# Shaping a minibinder against a flavodoxin-like domain

The starting design was a 75-residue minibinder that laid three strands and their neighbouring loops against a flavodoxin-like domain-containing protein from Bacillota. Nothing was tested at the bench: the structures and all effects on binding were computed.

Target sequence: MRVLIMHSGEGKIADLAQSLQRSFEKEGSRADLVSAAEGSTPISSAPYDLVCLLSSFSGLFKPKVPVEIDNILKRCTRLEGKKGAAFVPAKLGSTKALRLLMSLMERQGMIVDYFSTLSSPADAQSAAQRLASTAR

Starting binder sequence: MADYIIESHEIFPSKFGRVYVVYRINGRDVFFVFPVPDETLKGSTFDKPSPDLERFLRENAEEIRERALAEAAAQ

Here is the predicted structure of the unmutated complex.
Amino acid sequence: MRVLIMHSGEGKIADLAQSLQRSFEKEGSRADLVSAAEGSTPISSAPYDLVCLLSSFSGLFKPKVPVEIDNILKRCTRLEGKKGAAFVPAKLGSTKALRLLMSLMERQGMIVDYFSTLSSPADAQSAAQRLASTAR
Amino acid sequence: MADYIIESHEIFPSKFGRVYVVYRINGRDVFFVFPVPDETLKGSTFDKPSPDLERFLRENAEEIRERALAEAAAQ
Repeated sequence: MRVLIMHSGEGKIADLAQSLQRSFEKEGSRADLVSAAEGSTPISSAPYDLVCLLSSFSGLFKPKVPVEIDNILKRCTRLEGKKGAAFVPAKLGSTKALRLLMSLMERQGMIVDYFSTLSSPADAQSAAQRLASTAR
Repeated sequence: MADYIIESHEIFPSKFGRVYVVYRINGRDVFFVFPVPDETLKGSTFDKPSPDLERFLRENAEEIRERALAEAAAQ
């Protein structure tokens, strides 16, 4: 399958997005990476079977994601009905951050079929294996 | 024998024929989607399930719990 991986930018979440890309490729999929911190060119989701969104967040009770996440979702076309997966780092507040991230994806019409936290390349490998197995 | 202690759970509706489920089991979170009939989502918000959704979740509570335990065992 073809996977689009969008992430909020720098640091650990960018490293985890690269790990996720490598994990999908190990599973026989093609995966493209896009940083939300770069570019303003429209992105078409049409060629992709799955769109993964990885975001950092701040705050505990009312977590916030970077504005770049909102912006990349608006830049991305053809998301209505597109299959999605949502990820945030594993830390205090992750469940509320995932709820926020998934609500942003659903606002674009995406069907979110997988969501989890990520802390390590092993977590990324597990997610890719699960997502690739369900694509058959 | 593995001892699974369910510490908490949250269930929140999607717009699209499912609920999102989070269970905390033995200090770790498991995450999954569970299908629901579209009509049960009418009148539901992320903050308040409708009475129809609450009834559906009660009627299927054992299946949802079993799915959560299976997810925990797969980790």

The binder covered a target helix bearing Thr95, Leu98, Arg99, Met102, Ser103 and Glu106, the following loop, and a strand bearing Phe115, Ser116 and Thr117. Its strands supplied Phe12, Arg18, Tyr20, Val22, Phe31 and Val33. A binder loop at residues 14 to 16 met the target's Glu106, while another presented Phe46 and Asp47 to Arg99. Each round mutated the best design so far, called the parent.

## The edge of the sheet and the loop over the target helix

Round 1 combined Asp3 to Asn with Val33 to Ile. Against the parent, the pair was predicted to give a better binder, and both were kept. Loop residue 3 had no steady target contact in either form. On the third strand, Val33 had rested against the target's Asp113, and the larger isoleucine also reached Phe115. That added nonpolar contact was a plausible cause, although neither mutation was tried alone.

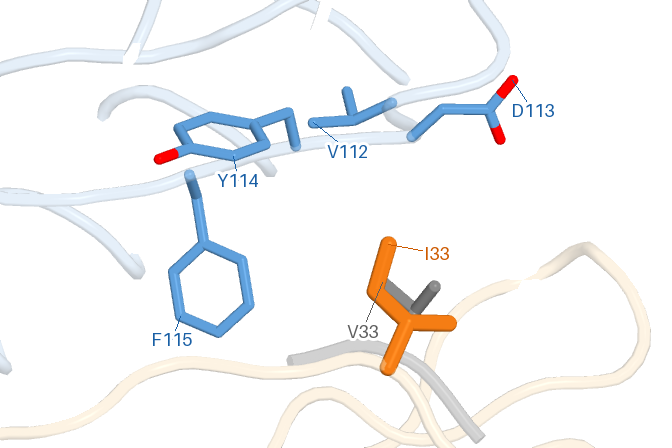
Val33 to Ile beside target Asp113 and Phe115, with the old side chain gray, the new one orange and target residues blue. Throughout, dashed lines are the polar contacts of just the one model drawn; a bond that most other predictions lack is treated as absent in the text.

In round 2, Phe46 to Met appeared to render the binder more potent in the model, and it was carried forward. In the parent, this loop phenylalanine touched the target's Arg99 and made a backbone hydrogen bond to it. Methionine gave up that bond but lay along Arg99, Met102 and Ser103. A flexible chain probably followed the helix surface better than a rigid ring.

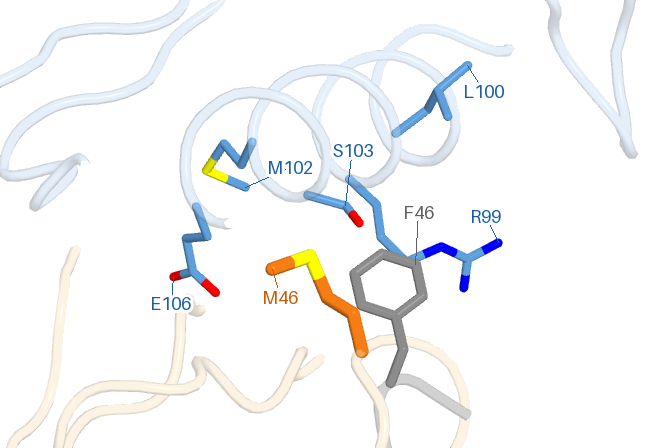
Phe46 to Met beside target Arg99, Met102 and Ser103.

## The central strands and the turn beside Glu106

Round 3 paired Tyr20 to Ala with Ile33 to Val. The modelled complex seemed far more loosely bound, and the parent stayed. Tyr20, on the second strand, had covered the target's Met102, Glu106, Val112 and Phe115 and hydrogen-bonded to Glu106. Alanine reached only Met102 and Phe115. The binder's Lys15 and Phe16 also lost interactions with Glu106, and Arg18 lost its bond to the Val112 backbone. Since valine kept the partners of Ile33, removing the tyrosine was the likelier cause, though this was not isolated.

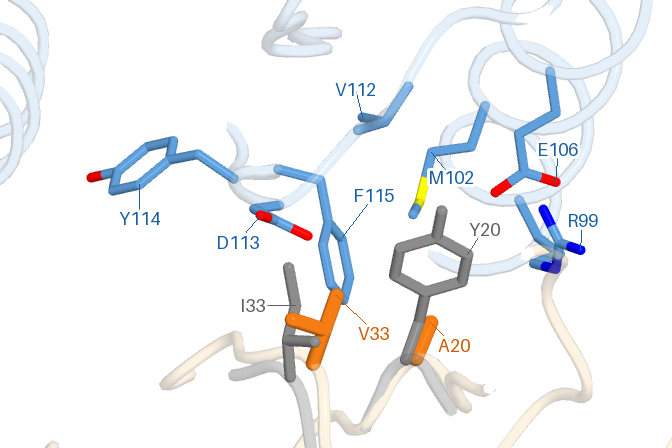
Tyr20 to Ala and Ile33 to Val beside target Met102, Glu106, Val112, Asp113 and Phe115.

Round 4 changed Phe31 to Ile. Taken alone, this variant was expected to bind much less tightly than the parent and was dropped. From the third strand, the phenylalanine ring had spanned the target's Leu98, Phe115, Ser116 and Thr117. With isoleucine, no reliable bound arrangement emerged, suggesting that a shorter, branched hydrocarbon could not replace the broad ring.

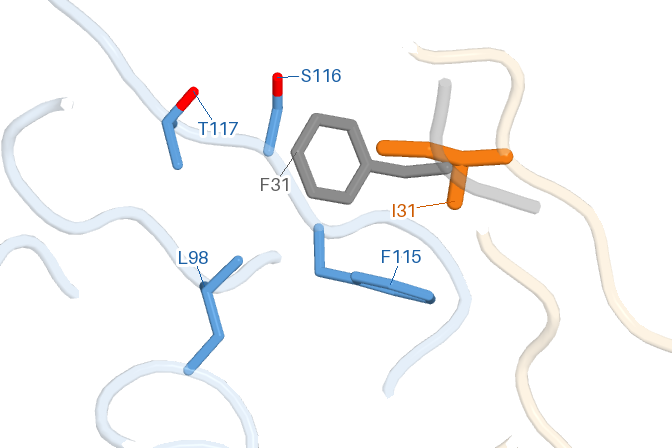
Phe31 to Ile beside target Leu98, Phe115, Ser116 and Thr117.

For Lys15 to Gly, in round 5, the computed verdict was reduced binding, so lysine remained. Glycine preserved the loop's backbone hydrogen bond to the target's Glu106 but lost the side-chain packing against it. It may also have loosened the turn and removed a useful positive charge near the acid.

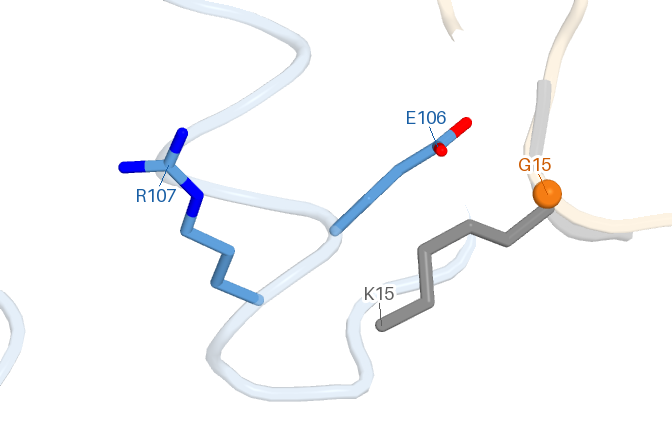
Lys15 to Gly beside target Glu106 and Arg107.

Round 6 tried Phe31 to Ser, which was predicted to leave a far poorer binder than the parent and was discarded. Of the ring's target partners, serine retained only Phe115, and the binder's Met46 lost touch with Met102. A small polar group presumably left this largely nonpolar patch unfilled.

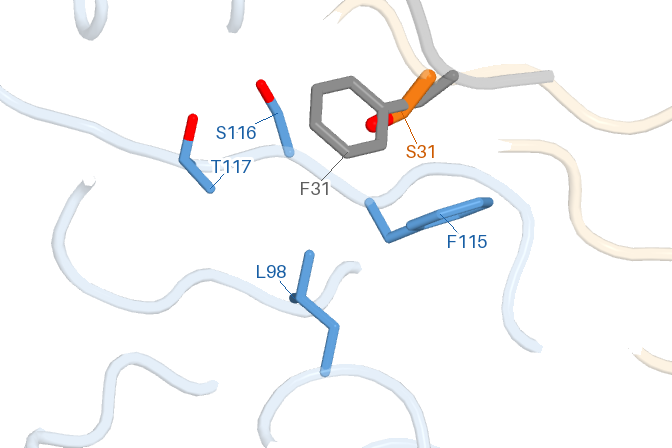
Phe31 to Ser beside target Leu98, Phe115, Ser116 and Thr117.

## Around the rim

In round 7, Asp47 to Glu was predicted to make the binder more potent, and the variant became the parent. The loop aspartate had formed a salt bridge with the target's Arg99. Glutamate, one carbon longer, lay against that arginine without the bridge, while the binder's Met46 extended its contact to Glu106. Better seating of the loop may have outweighed the lost ion pair.

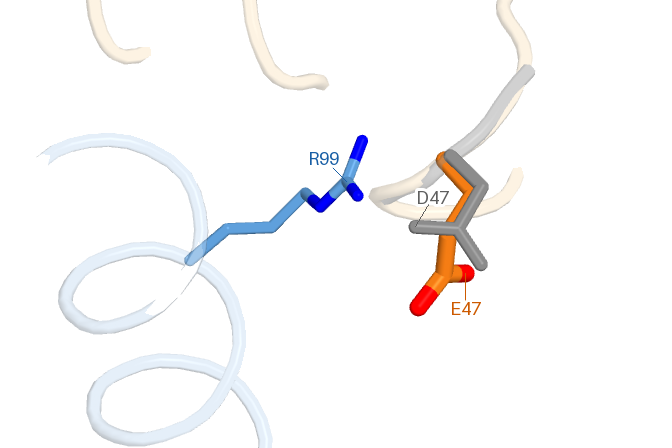
Asp47 to Glu beside target Arg99.

With Phe32 to Tyr, in round 8, the modelled complex seemed about as tightly bound, and the parent was retained. Either ring on the third strand only grazed the target's Phe115, so the added hydroxyl had little to engage. A salt bridge appeared between the binder's Glu10 and the target's Lys96, without evident benefit.

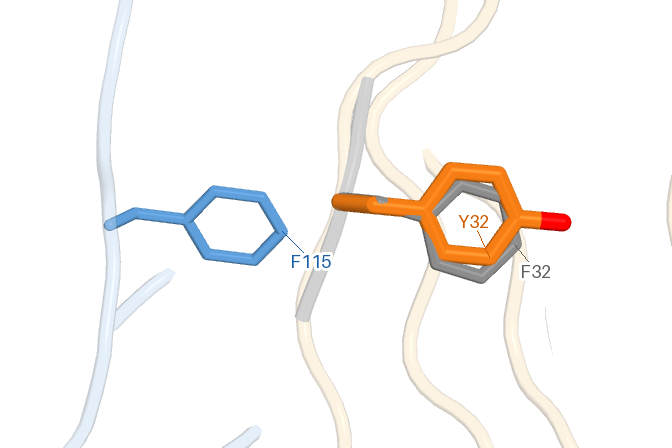
Phe32 to Tyr beside target Phe115.

Round 9 introduced Glu71 to Val. This variant was expected to bind about as tightly as the parent and was not adopted. The glutamate, on the binder's helix, had formed a salt bridge with the target's Arg130, whereas valine made no lasting contact. Peripheral ion pairs compete with water, which may explain why this one was dispensable.

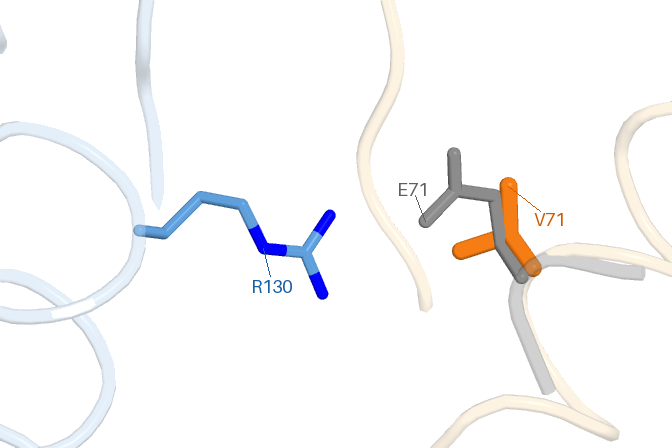
Glu71 to Val beside target Arg130.

The predicted verdict on Lys42 to Arg, in round 10, was essentially unchanged binding, and lysine stayed. This loop position kept its positive charge and had no steady target contact with either side chain.

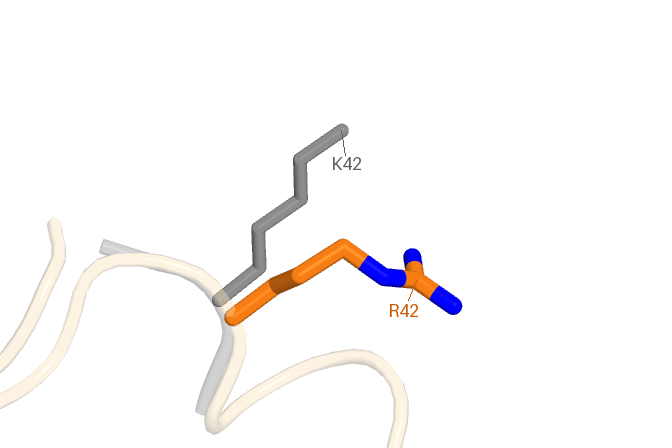
Lys42 to Arg, with no target residue near enough to be drawn.

## The face between Thr95 and Phe115, and the Glu106 turn

Round 11 changed Val22 to Arg, which was predicted to give a much poorer binder and was rejected. On the second strand, valine had sat against the target's Thr95 and Phe115. Arginine still touched Thr95 and hydrogen-bonded to it, but lost Phe115. Elsewhere, the binder's Phe12 gained contact with Met102, while Met46 left Glu106. A long, charged chain apparently fitted badly where a compact nonpolar one had served.

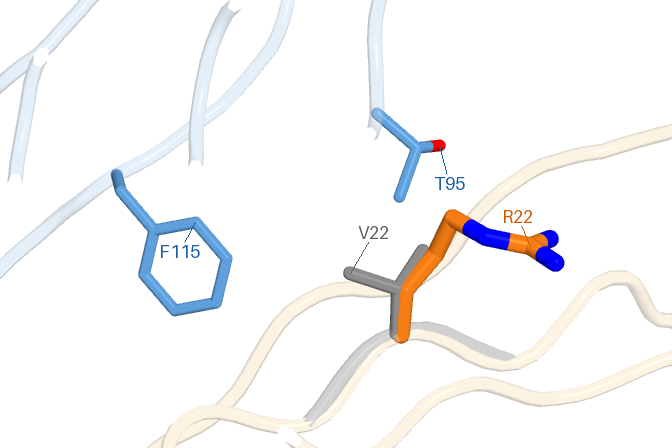
Val22 to Arg beside target Thr95 and Phe115.

In round 12, Ser14 to His appeared to render the modelled binder far less potent, so serine was kept. Histidine retained the loop's hydrogen bond to the target's Glu106 and added packing there, and new contacts formed elsewhere, including a salt bridge from the binder's Glu10 to Arg99. However, the binder's Lys15 lost its backbone bond to Glu106, Phe16 moved off Glu106, and Phe12 left Thr95. The bulkier ring probably displaced a closely fitted turn.

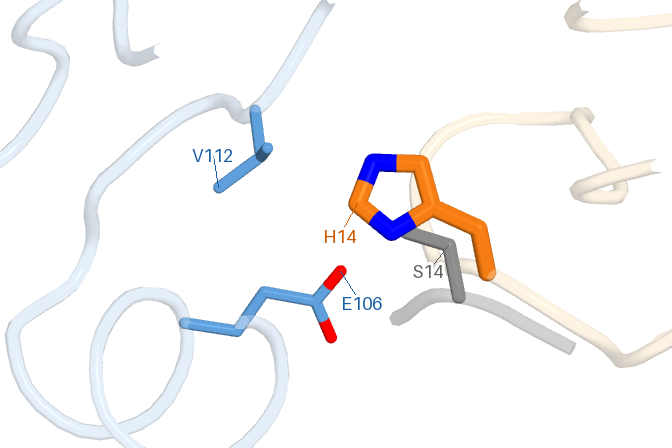
Ser14 to His beside target Glu106 and Val112.

With Phe31 to Ala, in round 13, the complex was computed to be much more loosely bound, and the mutation was dropped. The ring's packing across the target's Leu98 and Phe115 to Thr117 gave way to no dependable pose. Together with isoleucine and serine, alanine pointed to a need for a large, flat side chain.

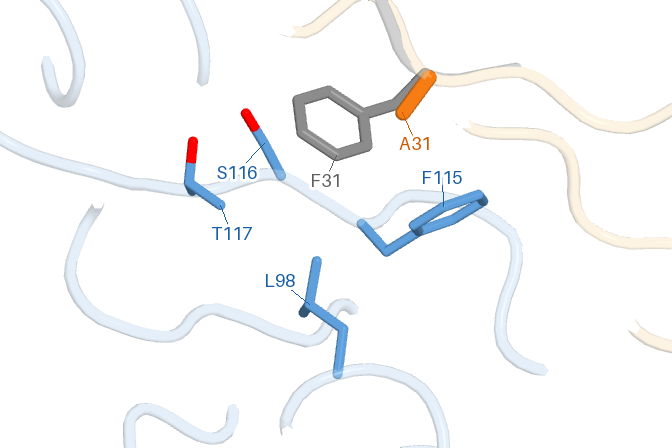
Phe31 to Ala beside target Leu98, Phe115, Ser116 and Thr117.

## The first strand and the residues facing the target loop

Round 14 changed Phe12 to His. On its own, this variant was expected to bind far less tightly than the parent and was set aside. The first-strand phenylalanine had lain against the target's Thr95 and Arg99. Histidine stayed on Arg99 and hydrogen-bonded to it, but left Thr95. The binder's Lys15 lost its backbone bond to Glu106, and Met46 lost Met102 and Glu106. A polar ring seemed a poor substitute for nonpolar coverage.

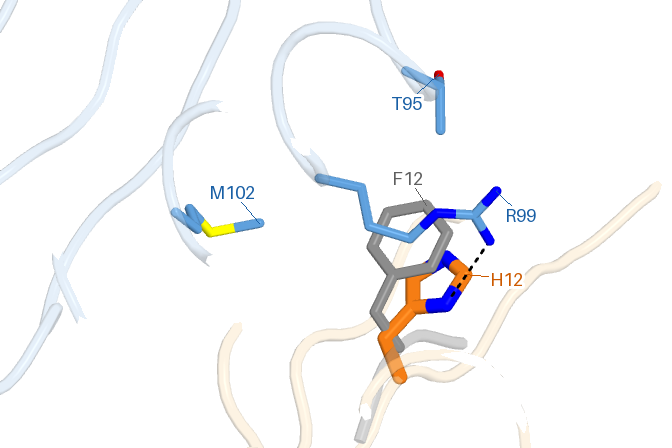
Phe12 to His beside target Thr95, Arg99 and Met102.

Round 15 combined Phe12 to Met with Val21 to Ala. The computed verdict was little change in binding, and neither was kept. Methionine held the target's Thr95 and Arg99 and added Met102, while second-strand residue 21 only brushed Phe115 in either form. The binder's Glu10 gained a salt bridge to Arg99, and Tyr20 traded packing on Glu106 for a bond to the Val112 backbone. Position 12 seemed to need hydrophobicity more than aromaticity, although the paired mutations could have offset each other.

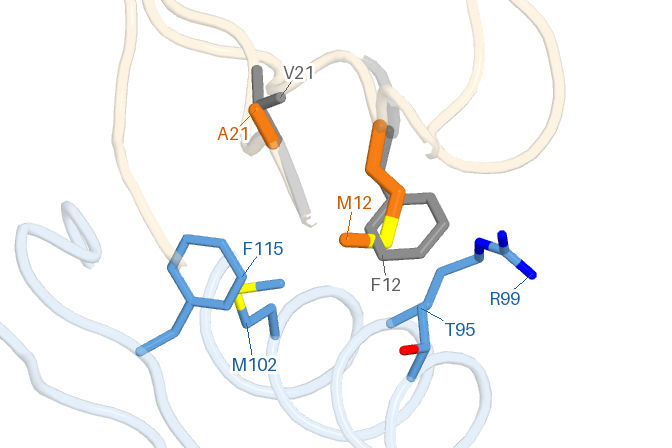
Phe12 to Met and Val21 to Ala beside target Thr95, Arg99, Met102 and Phe115.

In round 16, Arg18 to Met was predicted to leave a poorer binder, so arginine stayed. From the second strand, it had formed a salt bridge with the target's Asp113 and a hydrogen bond to the Val112 backbone. Methionine merely touched Asp113. The binder's Tyr20 picked up a bond to Val112, but Phe16 lost Gly109 and Met46 lost Glu106. This polar spot apparently favored a charged hydrogen-bond donor.

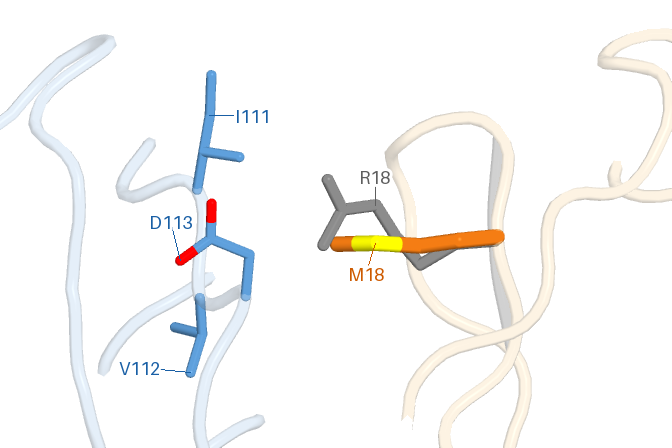
Arg18 to Met beside target Val112 and Asp113.

Glu10 to Lys, in round 17, left the binder about equally potent in the model and was not carried forward. Both side chains reached from the first strand to touch the target's Thr95, suggesting that the sign of the charge mattered little.

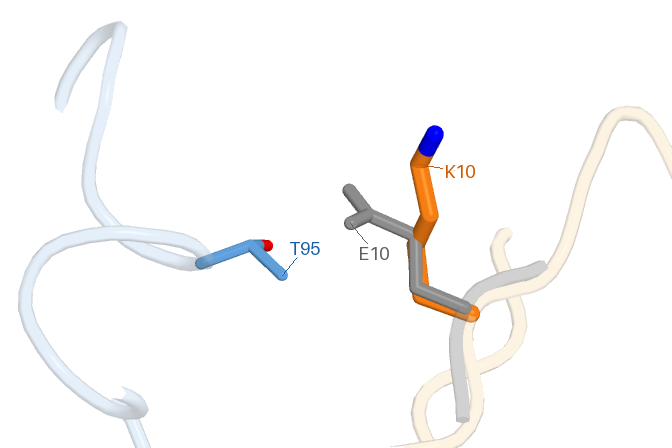
Glu10 to Lys beside target Thr95.

With Phe16 to Lys, in round 18, the modelled complex seemed more loosely bound, and the parent stood. The loop phenylalanine had covered the target's Glu106, Gly109 and Ile111, whereas lysine found no steady partner despite the nearby acid. Nonpolar packing probably served this spot better than charge.

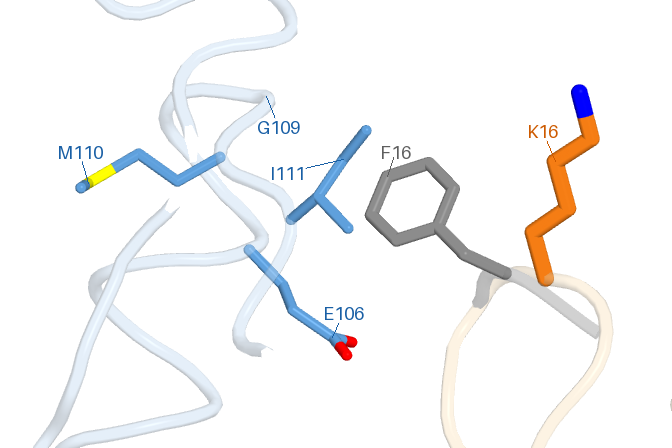
Phe16 to Lys beside target Glu106, Gly109 and Ile111.

## What the target wants from a binder

The best design was that of round 7, carrying Asp3 to Asn, Val33 to Ile, Phe46 to Met and Asp47 to Glu. It was predicted to bind far better than the starting design, with a well-defined interface.

Final binder sequence: MANYIIESHEIFPSKFGRVYVVYRINGRDVFFIFPVPDETLKGSTMEKPSPDLERFLRENAEEIRERALAEAAAQ

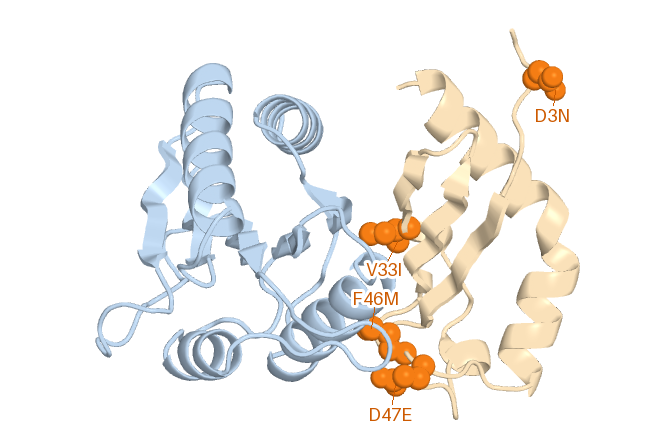
The final complex, with the target pale blue, the binder pale orange and the side chains that differ from the start shown as orange spheres.

The predictions favored a nonpolar binder face: a broad ring at 31 over the target's Leu98 and Phe115, a compact hydrophobe at 22, and a large hydrophobe at 12 against Thr95 and Arg99. Tyr20 and Ile33 probably belonged with these, though their evidence came from paired mutations. Around the target's Glu106 and the loop beyond it, the favored binder residues were a small hydrogen-bonding Ser14, Lys15, an aromatic Phe16, and Arg18 paired with Asp113. Flexible Met46 and the longer Glu47 suited the target helix near Arg99.

The changes to avoid, by these predictions, were shrinking residue 31 and probably 20, crowding 14, removing the side chain at 15 or the charge at 18, and putting polar or charged groups at 12, 16 or 22. Binder positions 10, 32, 42 and 71 tolerated the substitutions tried, and new hydrogen bonds did not make up for lost nonpolar packing at 12 or 22.